# Side-chain swaps in a minibinder against a betaproteobacterial esterase

The target is an esterase from Betaproteobacteria.

Target sequence: MKPTTVVYLHGFRSSPQSSKAVMVCADLEQFGITARCPQLDIAPKVAMAQAQEEIDTALARGDRIRLIGSSLGGFFASALMERHPQAAEFKAALLNPAPWPARDLQDHVGELPAWHTNEVLHFRAEYLNDLKALEVGISLPQRYLLVAAKGDELLDWREMVARYPGAQQLVLEGSDHSISDFDRHWPVVRKFLLS

Starting binder sequence: SILDELSAEELEAIYLSFKEFTDLVADEEIAPDVRITMPLPPDDLDSYIYLNSDGEVILRDGDDYYKLTYEDGEFSQEPYDPNQ

In silico complex, binder last:
Amino acid sequence: MKPTTVVYLHGFRSSPQSSKAVMVCADLEQFGITARCPQLDIAPKVAMAQAQEEIDTALARGDRIRLIGSSLGGFFASALMERHPQAAEFKAALLNPAPWPARDLQDHVGELPAWHTNEVLHFRAEYLNDLKALEVGISLPQRYLLVAAKGDELLDWREMVARYPGAQQLVLEGSDHSISDFDRHWPVVRKFLLS
Amino acid sequence: SILDELSAEELEAIYLSFKEFTDLVADEEIAPDVRITMPLPPDDLDSYIYLNSDGEVILRDGDDYYKLTYEDGEFSQEPYDPNQ
Repeated sequence: MKPTTVVYLHGFRSSPQSSKAVMVCADLEQFGITARCPQLDIAPKVAMAQAQEEIDTALARGDRIRLIGSSLGGFFASALMERHPQAAEFKAALLNPAPWPARDLQDHVGELPAWHTNEVLHFRAEYLNDLKALEVGISLPQRYLLVAAKGDELLDWREMVARYPGAQQLVLEGSDHSISDFDRHWPVVRKFLLS
Repeated sequence: SILDELSAEELEAIYLSFKEFTDLVADEEIAPDVRITMPLPPDDLDSYIYLNSDGEVILRDGDDYYKLTYEDGEFSQEPYDPNQ
């Protein structure tokens, strides 16, 4: 098997310390798979550049690329999959991906607490335009696995499904936005990514 | 209707792609509250392929359901009762 790097893209106000990110990265390292979980900046252009750098560094050493994106990180992963010149060879798993973050984050402009630290994040109005510019329709949908929870209390799973036509999907009949039961589903997601 | 949007050859290719995924994960424990699906045009919520509890591949096309099979190079579909 070609060496593989998995890049985990966390969600809005989140960090590499999220329980899903920690579990995923620890598990991948036990399989001898390089796992990268950069601390994404609150500015979308910076977050995208950070993710791009992780991808390009891994490609430079000959690794194949796999993406995992949670919530806003799923939106970023989709944008990378459709914009990166080598992305026809990538696969992405999207965990409750944000379908319309430019719409949904309008009321979050201002100072926001980070979920895993005491830091204050500054979400600026111009970031909404940057998010709008990153909206993509998908191509080659077999490269994507959507995990969508009907129990998501923050986002509408129907809007997630509609953004990824033709992709295989795991539709969770309950669960929640964080997918607090994600350890039950990770083996399927891992198998898809490593295939 | 999916059958109005897709040729028989296109539906076969979609079936084979979906089957490749379900075969890949067949040895994993999949919780009973998880549905494995592939949404299709024209209506992603009413037009999709899914795996039923017996491991059969089912096409939903609005209110109509079909069991899809591929054996010995032959792709076929037959009416399916989702309430059985």

Nothing here was measured: all structures and effects on binding are computed predictions.

## 1. Asp27Asn and Asp33Pro

Together these swaps cause a large decrease in predicted binding, and the starting binder remains the working design. Both sit in a binder loop, where Asp27 forms a salt bridge with target Lys191, and Asp33 forms one with target Arg184 while hydrogen-bonding to the backbone of Glu173. Both replacements are uncharged, and proline also lacks a backbone NH. The variant cannot be placed reliably on the target, so its contacts are unknown and neither swap can be singled out.

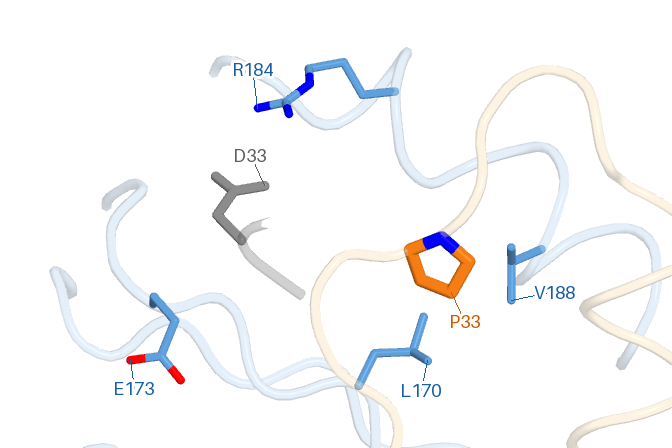
Asp33Pro overlaid on the earlier pose near target Leu170, Glu173, Arg184 and Val188, with the old side chain gray, the new one orange and target residues blue. Only one of the repeated predictions is pictured each time, with dashes for its possible hydrogen bonds; some don't hold up in repeat predictions, and the text doesn't count them.

## 2. Ile30Val and Asp33Leu

Predicted affinity falls far below that of the working design, and the pair is dropped. Val30 still rests on target Val188, but Leu33 cannot form the salt bridge to Arg184, and its backbone pairs with target Gln169 instead of Glu173. The binder shifts: its Val34 leaves target Leu170 and Leu172, and its Arg35 loses a backbone hydrogen bond to Val171. This suggests that Asp33 helps keep the neighboring strand in register, although the second swap may contribute.

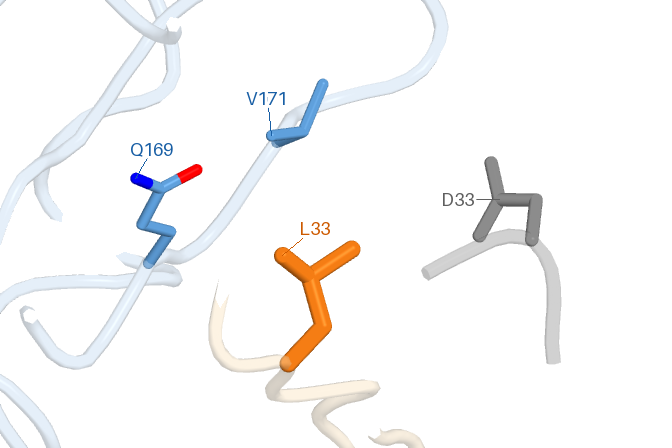
Asp33Leu beside target Gln169 and Val171, with the old binder overlaid on the new pose.

## 3. Leu24Met

This variant is expected to bind about as readily as before, and is not adopted. On the binder's first helix, methionine lies against target Lys191 and Ser195 just as leucine does. Either hydrophobic side chain seems able to cover this spot.

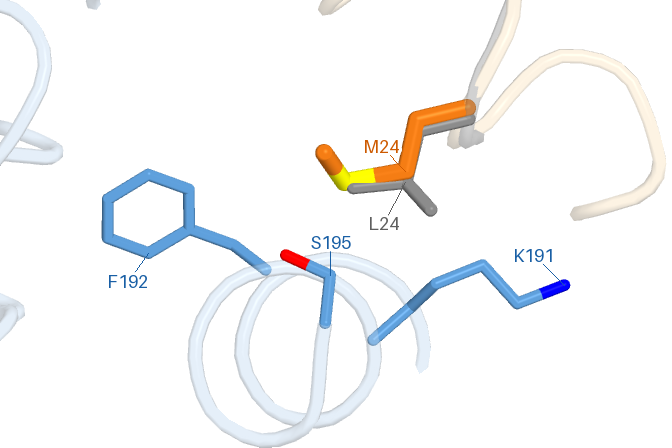
Leu24Met beside target Lys191, Phe192 and Ser195.

## 4. Ser17Tyr

Tyrosine makes the binder less sticky in the model, so serine stays. Ser17, on the first helix, only grazes target Gln142. Tyr17 packs against target Gln142 and Gln168 and hydrogen-bonds to the backbones of Gln142 and Gly166. These added contacts do not explain the decline, though fitting a bulky ring here may carry a cost.

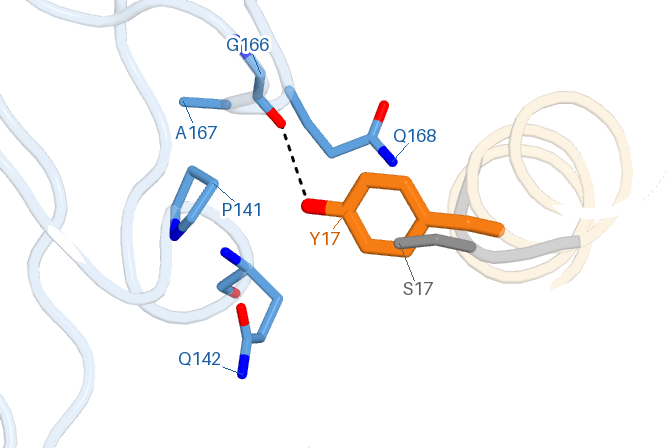
Ser17Tyr near target Gln142, Gly166 and Gln168.

## 5. Ile36Ser and Pro39Gln

Predicted binding decreases sharply, and both swaps are discarded. They lie on the binder's first strand, which pairs with the target's backbone. Ile36 packs against target Leu170, whereas the small, polar serine hardly reaches it. Gln39 keeps proline's contact with target Val161 and its backbone hydrogen bond to Gly166, but loses the packing on Gln169. Reduced hydrophobic character along the strand is a plausible cause, though the two effects cannot be separated.

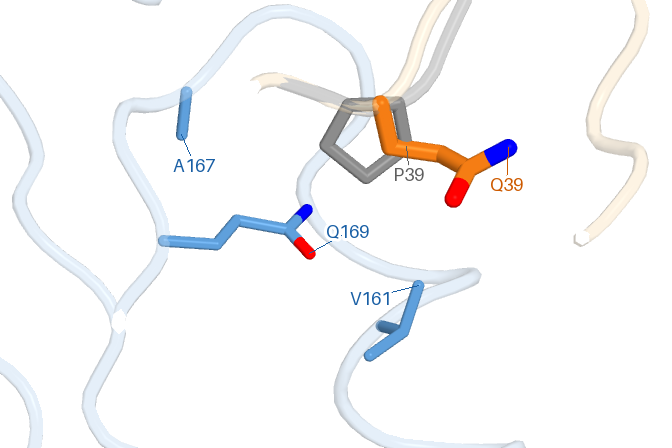
Pro39Gln near target Val161, Ala167 and Gln169.

## 6. Val34Glu

Computed affinity is greatly diminished, and the working design keeps valine. Val34, on the first strand, sits against target Leu170 and Leu172. Glutamate retains Leu172, meets His185 and forms a salt bridge with Arg184, but leaves Leu170 and approaches the like-charged Asp181. Binder Phe21 also loses touch with Leu170. The new salt bridge apparently cannot pay for disturbing a hydrophobic patch and placing a charge in it.

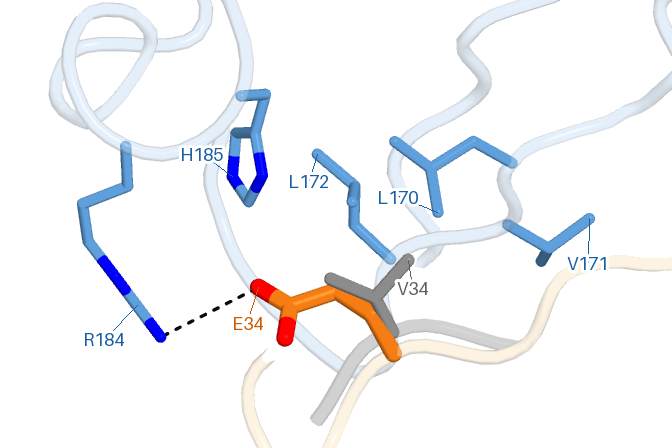
Val34Glu among target Leu170, Leu172, Arg184 and His185.

## 7. Thr37Val

The binder is now predicted to bind more readily, and this variant becomes the working design. Valine has nearly the shape of threonine, with a methyl group in place of the hydroxyl. It preserves the strand's backbone hydrogen bond to target Gln169 and adds packing against that residue. Elsewhere, binder Asp33 and Arg35 settle against target Glu173, and binder Pro41 against Pro165. A nonpolar, strand-favoring side chain probably seats this segment more snugly.

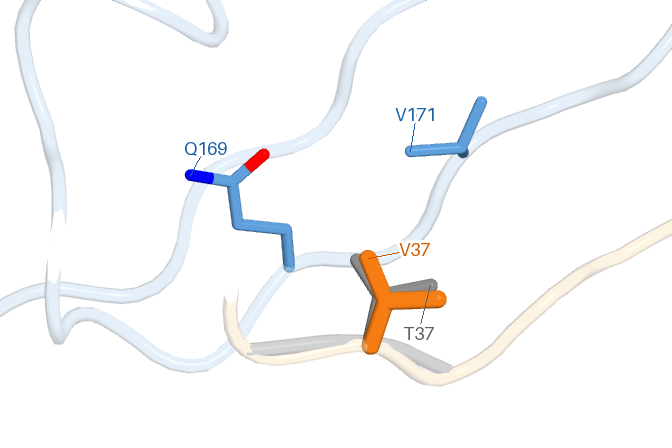
Thr37Val beside target Gln169 and Val171.

## 8. Ile14Phe and Pro39Leu

These swaps make the binder stickier in the model, and both join Val37 in the working design. Ile14, on the first helix, has no stable contact, whereas phenylalanine reaches target Gly166. Leu39 keeps the contact with target Val161 and the backbone hydrogen bond to Gly166, while giving up the packing on Gln169. Since Gln39 gives up the same contact, that loss alone is unlikely to explain variant 5. The gain here may come from the aromatic ring, the leucine or both.

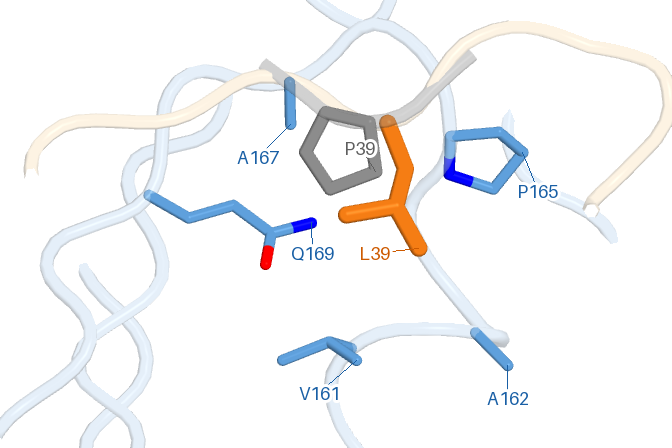
Pro39Leu near target Val161, Pro165, Ala167 and Gln169.

## 9. Glu28Arg and Leu40Phe

The pair brings a large decrease in predicted binding and is set aside. Binder Glu28, in the loop after the first helix, packs against target Pro187, Val188 and Lys191, forming a salt bridge with the lysine. Arginine makes no lasting contact, as might be expected of a positive charge facing another. On the first strand, Leu40 only brushes target Pro165, while Phe40 lies against Gly166. Binder Ile30 and Met38 lose their packing on target Val188 and Ala167, respectively. Charge reversal is the likelier cause, but it is not tested alone.

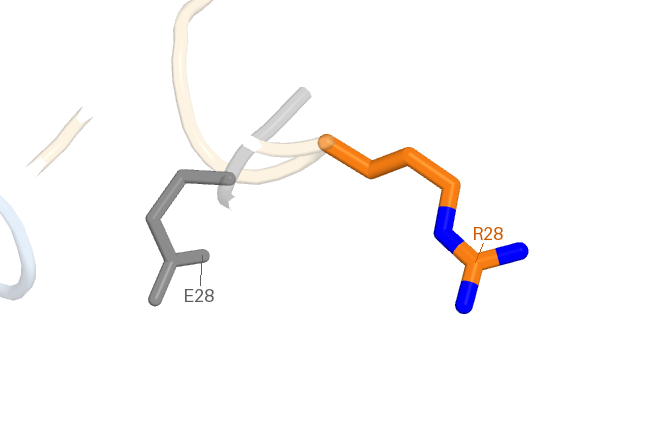
Glu28Arg, with the old binder overlaid on the new pose and no target residue close enough to draw.

## 10. Ser53Gly

Predicted affinity is essentially retained, and the working design is unchanged. Neither residue at this binder loop position holds a contact with the target, so glycine's extra flexibility probably has little bearing on the interface.

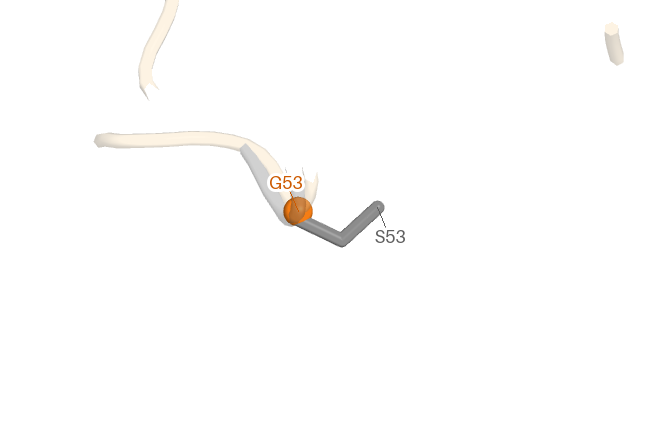
Ser53Gly, with no target residue close enough to draw.

## 11. Tyr15Phe

The variant is expected to bind much as before, and tyrosine stays. Although it neighbors Phe14 on the first helix, position 15 does not engage the target with either ring. Removing the hydroxyl therefore costs no interface contact.

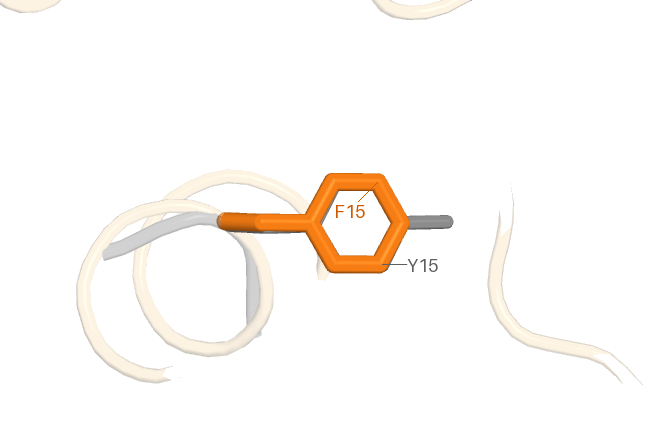
Tyr15Phe, with no target residue near enough to show.

## 12. Val25Ile

Isoleucine leaves the modelled binder about as sticky as it was, and is not carried forward. Both side chains pack against target Val188 from the first helix. Binder Ile30 loses its own contact with Val188, so the larger residue may simply redistribute the packing.

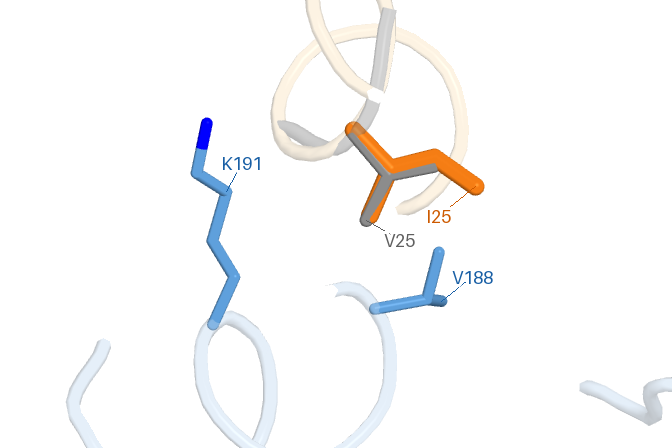
Val25Ile beside target Val188 and Lys191.

## 13. Ile49Leu and Gln77Met

Predicted binding shows no appreciable change, and neither swap is kept. The positions lie on the binder's second and fifth strands, and neither has a steady contact with the target before or after.

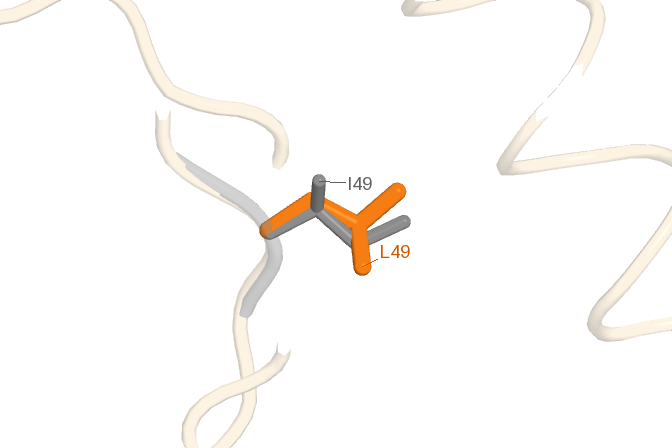
Ile49Leu, with no target residue within drawing range.

## 14. Gln77Met

On its own, this swap also retains the computed affinity, and the working design stands. Methionine, like glutamine, stays clear of the target. The result suggests that variant 13 is not concealing a gain cancelled by a loss.

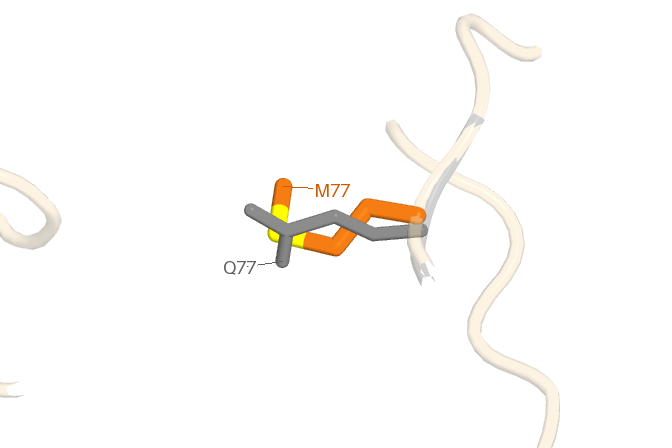
Gln77Met, with no target residue close enough to show.

## 15. Ile36Val

The binder is predicted to bind about as readily as before, so isoleucine remains. In the current working design, Ile36 only skims target Gln169 and Leu170, while valine packs against Leu170. Unlike the serine of variant 5, valine preserves a branched, hydrophobic side chain suited to a strand, which may be why it is tolerated.

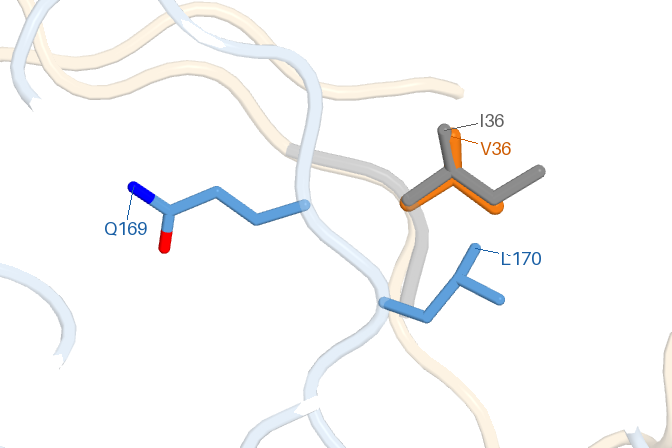
Ile36Val beside target Gln169 and Leu170.

## 16. Asp27Glu and Glu28Asp

Exchanging these loop acids makes the binder less sticky in the model, and the exchange is not kept. The longer Glu27 loses the salt bridge to target Lys191. The shorter Asp28 keeps its own salt bridge and its packing on Val188 and Lys191, but no longer reaches Pro187. Net charge is unchanged, so side-chain reach seems to matter at one or both positions.

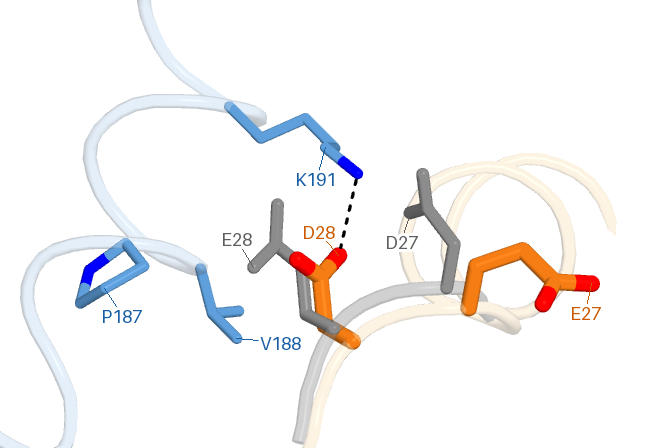
Asp27Glu and Glu28Asp near target Pro187, Val188 and Lys191.

## 17. Ser17Thr

Predicted binding is about the same, and serine is kept. Ser17 lightly touches target Gln142 and Gln168, while threonine packs against Gln142. Taken with the tyrosine variant, this suggests that the site accepts a small side chain but does not reward added contact.

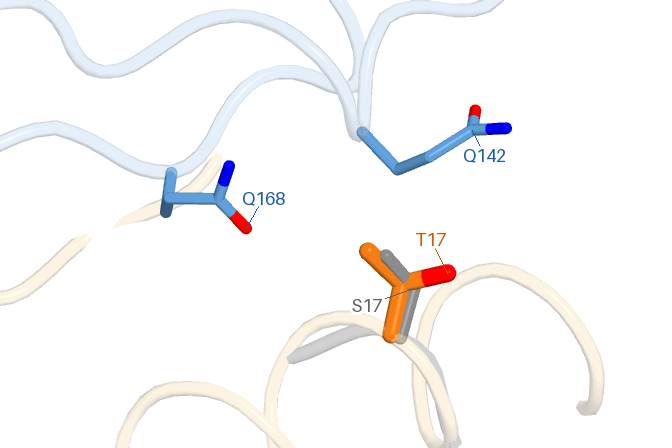
Ser17Thr beside target Gln142 and Gln168.

## What the target asks of a binder

The best design is variant 8, which carries Ile14Phe, Thr37Val and Pro39Leu. It is predicted to bind far better than the starting binder, with a confidently modelled interface.

Final binder sequence: SILDELSAEELEAFYLSFKEFTDLVADEEIAPDVRIVMLLPPDDLDSYIYLNSDGEVILRDGDDYYKLTYEDGEFSQEPYDPNQ

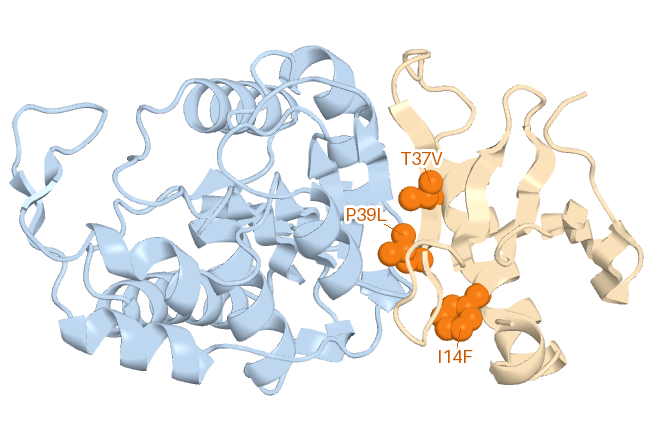
The final complex, with the target pale blue, the binder pale orange and the side chains that differ from the start shown as orange spheres.

The predictions favor a binder strand that pairs with the target's exposed backbone, from binder Asp33 at target Glu173, through Arg35 at Val171 and Val37 at Gln169, to Leu39 at Gly166. Along it they favor nonpolar side chains: valine at 34 against target Leu170 and Leu172, isoleucine or valine at 36, and valine over threonine at 37. Leu39 and Phe14 are favored as a pair.

The first helix supplies further hydrophobic cover. Binder Phe21, which no variant alters, lies among target Leu145, Gln168, Leu170, Val188 and Phe192. Leucine or methionine serves at binder position 24, valine or isoleucine at 25, and a small residue at 17.

In the connecting loop, the predictions favor keeping binder Asp27 and Glu28 at target Lys191, and Asp33 at target Arg184, although the evidence comes from paired swaps. They disfavor removing, reversing or resizing these charges, putting glutamate at 34 or tyrosine at 17, and making positions 36 and 39 polar together. The swaps tried away from the interface offer no predicted gain.